# Fitting a nanobody to a bacterial PNP oxidase-like protein

How does one binder cover a greasy helical surface while also satisfying exposed backbone groups and positively charged side chains nearby? That is the problem posed by this site on a bacterial pyridoxamine 5'-phosphate oxidase N-terminal domain-containing protein.

Target sequence: MSVAELDRHRYLCLATVRRNGSEVRTPVWFASADGKLYVFSAGNSGKVKRLRHSSRARVAPCDARGGVRGDWREVTARVVTDRRLIERAHDALRAKYGWQLRILDLFARLAGRIERRAWIEIE

Starting nanobody: EVQLVESGGGLVQPGRSLTLSCAASGFAFSLYIMGWYRQAPGKQRELVAAIYESVTLYADSVKGRFTISRDNAKNSIYLQMNSLRPEDTALYYCAALSIEGPTQYWGQGTQVTVSS

Modelled complex:
């Protein structure tokens, strides 16, 4: 089954792996584009650092605080830099989360953080 | 354990001032948009003011009267409310919204009542 079907859920918990094999779980905003899922995070976040060492990850539907509400699914997650892909992914997130993401983007832009975001493709 | 503890609410006459405080613990304070929201009976919860780093945002209804500030040494935010009006009457919540994802934390609220 395609990971894109997960887009009906409001949030996913993304589990990324430390070098010692232990997982760190974080709730994420996500949206589908072109049959894949996209997430953003700060470029210096722990999840981005972990994904630069290993693209292995797991996802599960969750609440806003990361309380898991469904089955875990093995996925591949990698940081992407293609500007056109990022624009499509960002558009999909804006459509999904509406004004909440627009406010977050406003603060991020005014604080000089929007260009420091890392974008993560999940398949 | 995450905690957001509001204080400073009360009953005041129109035209007077109050200062609300919110003490935060249990999370990386600098990664969150900190803010004040309010809810009057029968109304939807609405943003009053928010702060992230040095950037502030205010609802139009409170601009020029309310000031949000933060003290990183105390992991706290404040709302100075001047020229209070009856329509400012509401339960005021402190909230922390992650700049990186959907994580959010809410306090229990502190009541502000502006009445003769």
């Amino acid at each position: 089954m395609s990971v894109a079907e997960l887009d009906r859920h409001r949030y996913l918990c993304l589990a990324t792996v430390r070098r010692n094999g232990s997982e760190v779980r974080t709730p994420v905003w996500f949206a589908s584009a072109d049959g894949k899922l996209y997430v953003f995070s700060a470029g210096n976040s722990g999840k981005v650092k972990r994904l630069r060492h290993s693209s292995r990850a797991r996802v599960a539907p969750c609440d806003a605080r990361g309380g898991v509400r469904g089955d875990w699914r093995e996925v591949t997650a990698r940081v992407v830099t293609d500007r056109r892909l990022i624009e499509r992914a960002h558009d999909a997130l804006r459509a999904k989360y509406g004004w909440q993401l627009r406010i977050l983007d406003l603060f991020a832009r005014l604080a000089g953080r929007i260009e420091r975001r890392a974008w993560i493709e999940i398949e | 354990e995450v905690q957001l503890v509001e204080s400073g609410g009360g009953l005041v006459q129109p035209g007077r001032s109050l200062t609300l405080s919110c003490a935060a613990s249990g999370f990386a304070f600098s990664l969150y948009i900190m803010g004040w929201y309010r809810q009057a009976p029968g109304k939807q919860r609405e943003l009053v003011a928010a702060i992230y780093e040095s950037v502030t945002l205010y609802a139009d209804s409170v601009k020029g009267r309310f000031t949000i500030s933060r003290d990183n040494a105390k992991n706290s935010i404040y709302l100075q409310m001047n020229s209070l009006r009856p329509e400012d009457t509401a339960l005021y919540y402190c909230a922390a919204l992650s700049i990186e994802g959907p994580t959010q934390y809410w306090g229990q609220g502190t009541q502000v009542t502006v009445s003769s």

All structures and outcomes here are computed predictions, untested by experiment. Numbering runs sequentially along each chain, without an antibody scheme.

At the start, the binder's CDR1 and CDR2 gather around target Phe107. In CDR3, Glu100 pairs with target Lys47, Pro102 rests against target Tyr11 and Pro27 through Trp29, and Tyr105 lies on target Arg65.

## I51F/G101L

What does I51F/G101L do? The candidate ranks far higher and becomes the running best. Binder Gly101 only grazes target Trp29, whereas Leu101 makes a backbone hydrogen bond to it, perhaps because replacing glycine steadies CDR3. Binder Leu57 and Ile99 also gain helix contacts. Position 51 in CDR2 stays marginal, though its contribution cannot be separated.

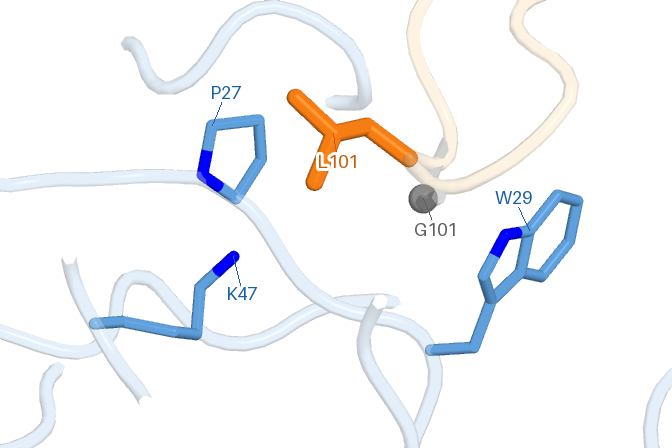
G101L, with the old side chain gray, the new one orange, and target Pro27, Trp29 and Lys47 blue. Dashes in these pictures mark polar contacts in a single prediction; a bond that most other predictions lack is treated as absent in the text.

## I99M/Q104K

How does CDR3 take I99M/Q104K? Predicted binding is weaker, so both mutations are dropped. Methionine covers target Phe107 and Ala108 as isoleucine does. Lysine gains a hydrogen bond to target Tyr11 but loses glutamine's backbone bond to target Arg65, possibly a poor trade.

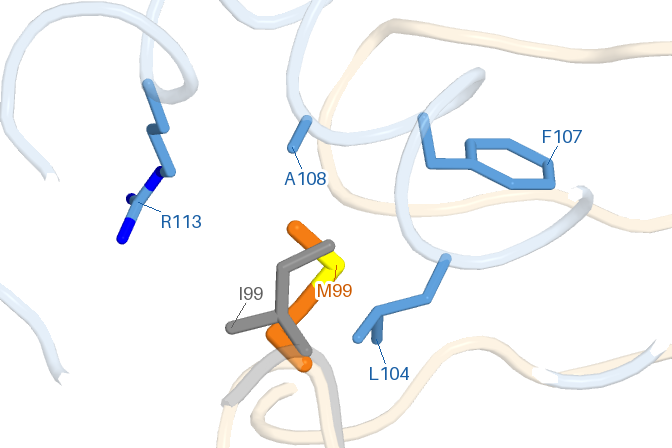
I99M beside target Phe107, Ala108 and Arg113.

## L97K/Q104Y

And L97K/Q104Y? It ranks far lower. Binder position 97 newly reaches target Trp29, while Tyr104 leaves target Arg65 for target Gln100. Binder Leu57 and Ile99 lose their recently gained helix contacts, which may outweigh the new packing.

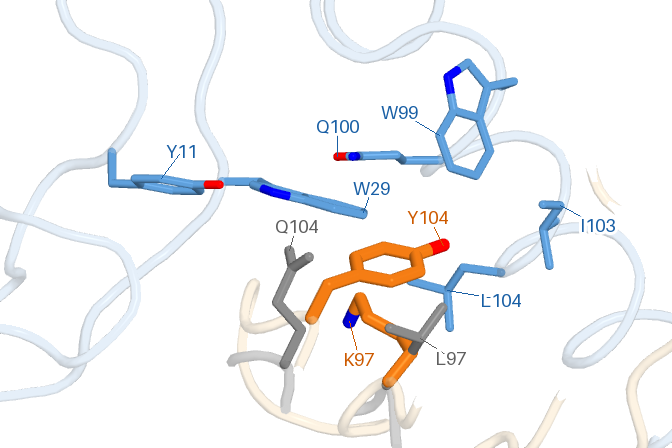
Q104Y and L97K among target Trp29, Trp99 and Gln100.

## S98H/Y105W

What comes of the larger side chains in S98H/Y105W? The candidate is predicted to bind more tightly, and both mutations are carried forward. Histidine, like serine, only brushes target Leu104, and tryptophan replaces tyrosine on target Arg65. A broader ring may suit arginine's flat, charged end, but the contacts do not establish the cause.

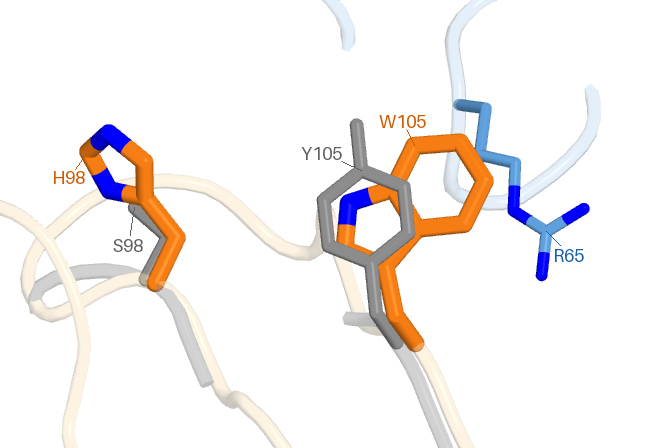
Y105W and S98H with target Arg65.

## L57S/E100M

Does L57S/E100M change the ranking? Hardly, and the running best stays. In CDR2, serine keeps target Phe107 but gives up Leu106 and Leu110. Methionine loses glutamate's salt bridge to target Lys47, yet keeps the backbone bond to target Trp29 and adds packing on target Phe40 and Arg117. The new packing may offset the losses.

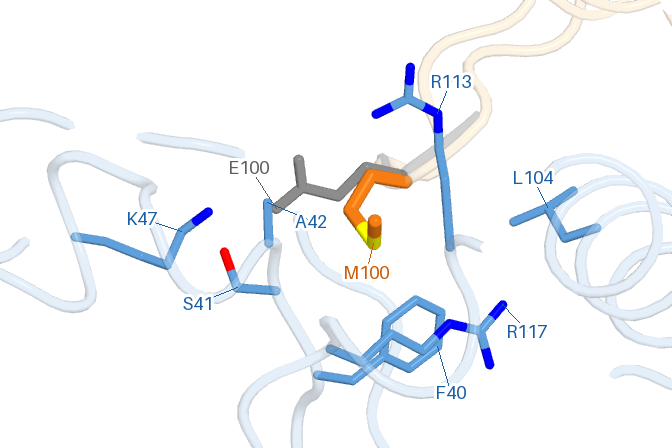
E100M near target Phe40, Ser41, Lys47 and Arg117.

## E100D/W105Y

What about E100D/W105Y? Predicted binding is about the same, and neither mutation is kept. The shorter acid pairs with target Arg113 instead of Lys47, its backbone still bonded to target Trp29. Tyrosine still packs on target Arg65, a caution against crediting tryptophan alone for the earlier gain.

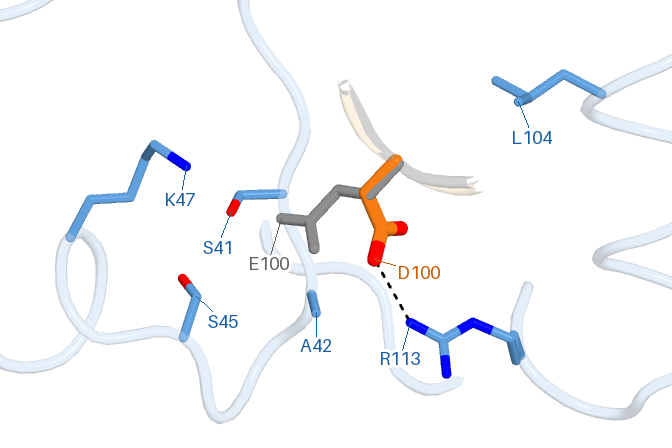
E100D with target Ser41, Lys47 and Arg113.

## P102V/T103D

How does P102V/T103D fare? By the model, it is far less likely to bind. Valine only skims the patch where proline nestles, and aspartate loses threonine's backbone bond with target Ala64. The binder shifts, and its Glu100 loses hydrogen bonds to target Trp29 and Ser41. Proline's rigid ring plausibly helps shape this loop, although either mutation could be responsible.

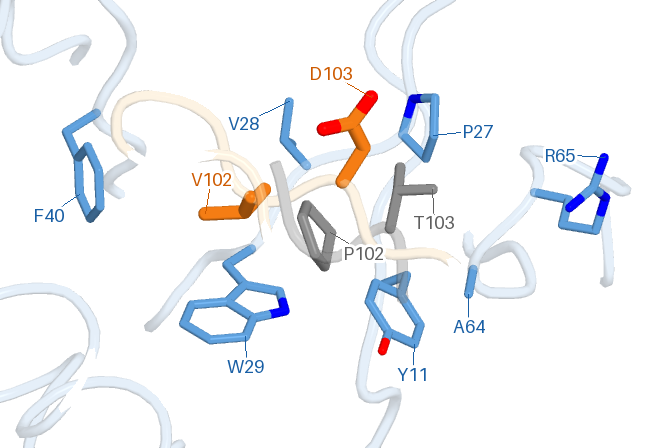
P102V and T103D with target Tyr11, Trp29 and Ala64.

## I99W/E100K

Where does I99W/E100K rank? Far lower than the running best. Tryptophan trades isoleucine's contact with target Phe107 for Ala42. Of glutamate's interactions, lysine retains only the backbone bond to target Trp29. Both the bulk and a positive charge near target Lys47 and Arg113 are reasonable suspects.

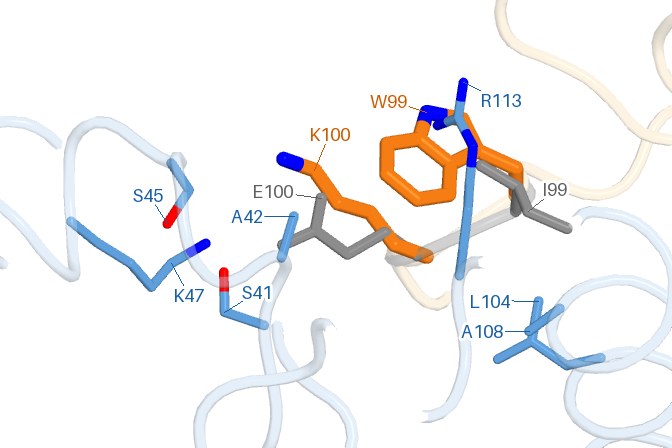
E100K and I99W near target Ala42, Lys47 and Arg113.

## Y52R/L57V

How does CDR2 respond to Y52R/L57V? The candidate ranks about level and is set aside. Arginine keeps target Phe107 but loses tyrosine's contacts with Ala111 and Arg113, bringing like charges close. Valine lets go of target Leu110. The contacts do not explain why these losses cost so little.

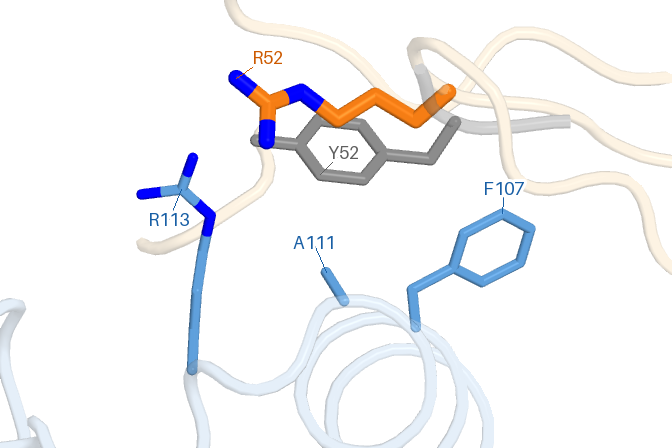
Y52R beside target Phe107, Ala111 and Arg113.

## F51H/I99F

What follows from F51H/I99F? It is predicted to bind far more weakly. Binder position 51 remains peripheral, and Phe99 adds target Ala108 to isoleucine's contacts. However, binder Leu101 loses its backbone bond to target Trp29, and CDR2 loses target Leu110 and Ala111. The larger ring may displace its neighbours.

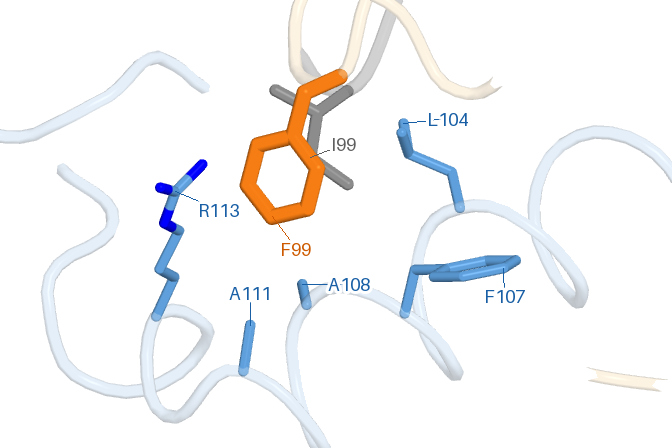
I99F against target Phe107, Ala108 and Arg113.

## Y52F/V55F

What do the two phenylalanines of Y52F/V55F bring? The candidate ranks higher and takes over as the running best. Binder Phe52 keeps tyrosine's packing without its hydrogen bond to target Arg113, which now pairs with binder Glu53. Binder Phe55 extends valine's coverage of target Phe107 and Leu110 to Ala111. Fuller nonpolar coverage may help, though neither mutation is tested alone.

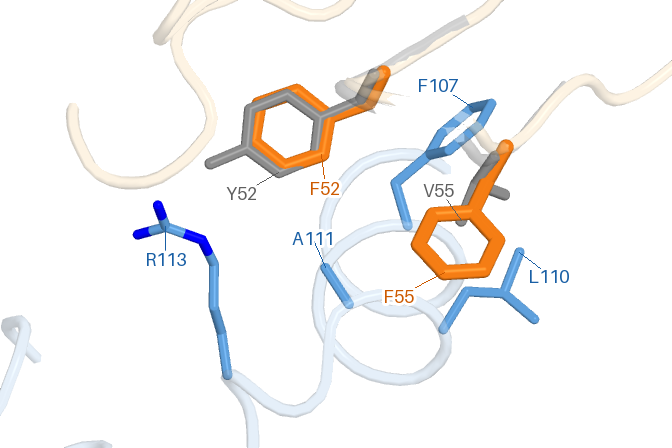
Y52F and V55F with target Phe107, Leu110, Ala111 and Arg113.

## L57P/E100Q

How does L57P/E100Q compare? The model finds it far less likely to bind. Proline keeps leucine's contacts but may strain the CDR2 backbone. Glutamine loses the salt bridge to target Lys47 and hydrogen bonds to Ser41 and Ala42, while binder Leu101 loses its bond to target Trp29. Since uncharged methionine is tolerated at position 100, lost charge alone seems an insufficient explanation.

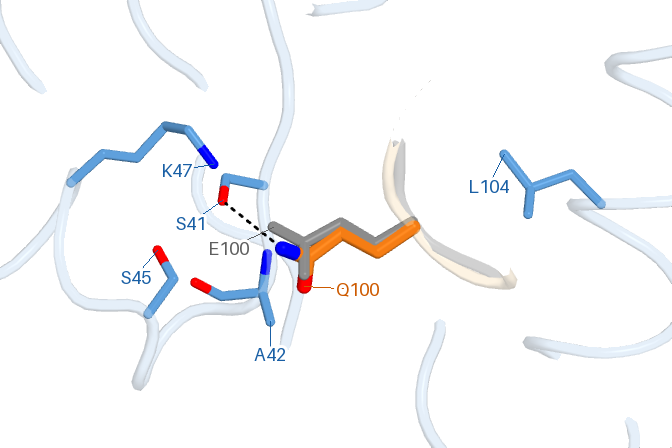
E100Q near target Ser41, Ala42 and Lys47.

## F55N/W105Y

Does F55N/W105Y alter predicted binding? Not appreciably, so the running best stands. Asparagine loses target Ala111 but still meets Phe107 and Leu110, and tyrosine holds target Arg65. A ring at binder position 55 appears dispensable.

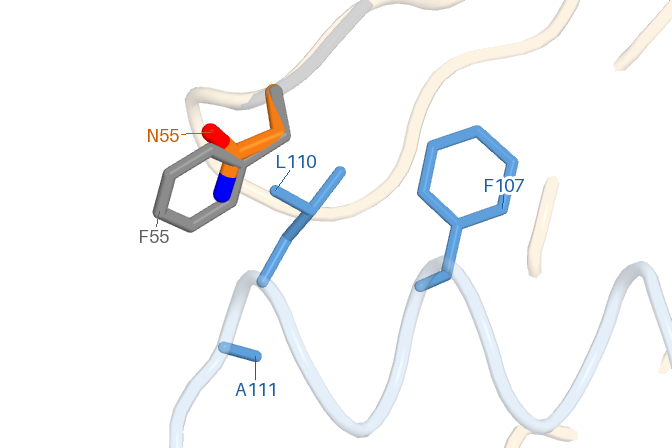
F55N beside target Phe107, Leu110 and Ala111.

## F55Y/W105Y

What if the pair is F55Y/W105Y? It too ranks about the same and is not kept. Binder Tyr55 preserves the packing and adds a hydrogen bond to the backbone of target Leu110, while binder Tyr105 stays on target Arg65. The new bond may merely repay the cost of taking a hydroxyl out of water.

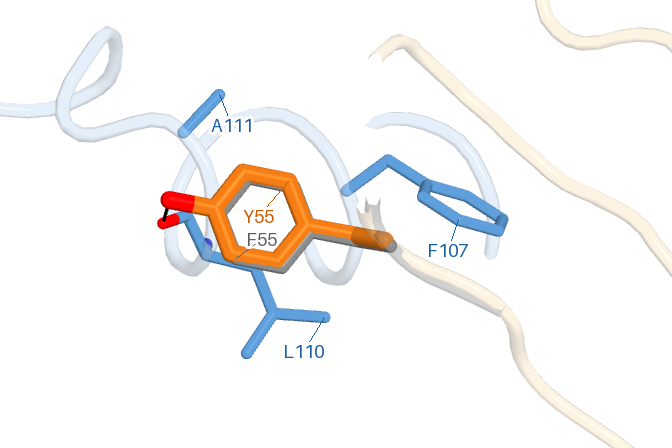
F55Y beside target Phe107, Leu110 and Ala111.

## L101V/W105E

What happens with L101V/W105E? Predicted binding is far weaker. Glutamate replaces ring packing with a salt bridge to target Arg65, but binder positions 100 and 101 both lose their backbone bonds to target Trp29. Valine branches close to the backbone and may disturb that stretch, though the missing ring could also matter.

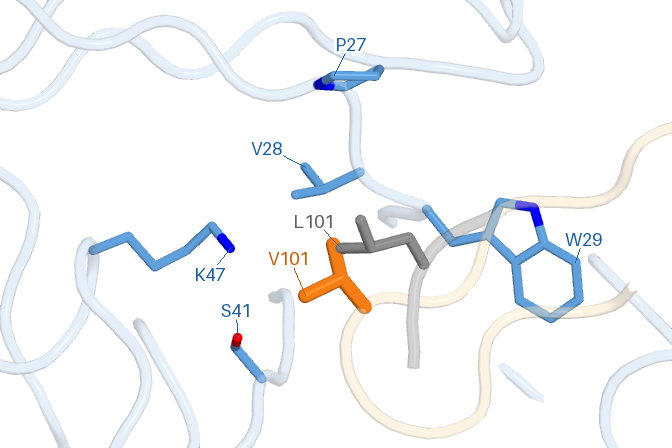
L101V among target Pro27, Val28, Trp29 and Lys47.

## F55N/E100D

Where does F55N/E100D land? It ranks about level, leaving the running best in place. Asparagine keeps only target Leu110 of phenylalanine's contacts. Aspartate again switches from target Lys47 to Arg113 and preserves the backbone bond to target Trp29, which may cushion the change.

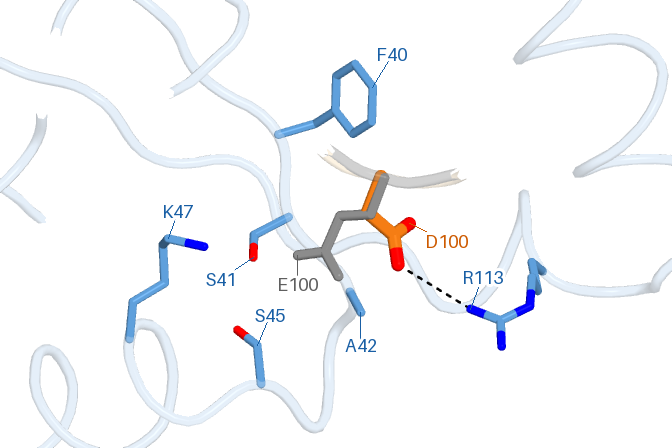
E100D near target Ser41, Ala42, Lys47 and Arg113.

## The overall best

The top design carries I51F/Y52F/V55F/S98H/G101L/Y105W. It ranks far higher than the start, and its interface is predicted with confidence.

Final sequence: EVQLVESGGGLVQPGRSLTLSCAASGFAFSLYIMGWYRQAPGKQRELVAAFFESFTLYADSVKGRFTISRDNAKNSIYLQMNSLRPEDTALYYCAALHIELPTQWWGQGTQVTVSS

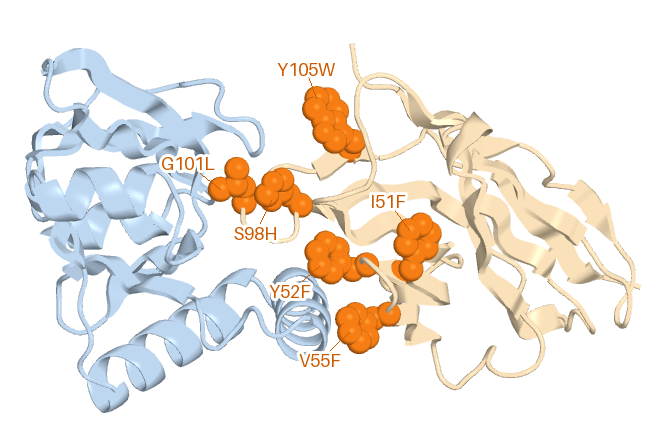
The final complex, with the target pale blue, the binder pale orange and side chains that differ from the start as orange spheres.

## What does this target want?

The predictions favor nonpolar coverage of the target helix around Phe107, supplied by binder Ile33, Ala50, Phe52, Phe55, Leu57 and Ile99. Framework Tyr37, Leu47 and Trp106 extend that coverage to target Trp99 and Ile103. Binder positions 52, 55 and 57 tolerate some polar replacements.

They also favor a CDR3 that makes backbone hydrogen bonds to target Trp29, Ala64 and Arg65, with leucine at 101, proline at 102, threonine at 103 and glutamine at 104. Binder position 100 accepts either acid or methionine, and 105 accepts tryptophan or tyrosine.

Above all, the predictions argue against disturbing that loop: every candidate that loses a backbone bond to target Trp29 ranks far lower. Replacing binder Ile99, adding lysine to CDR3 or putting proline at 57 also looks unfavorable, although each is seen only alongside another mutation.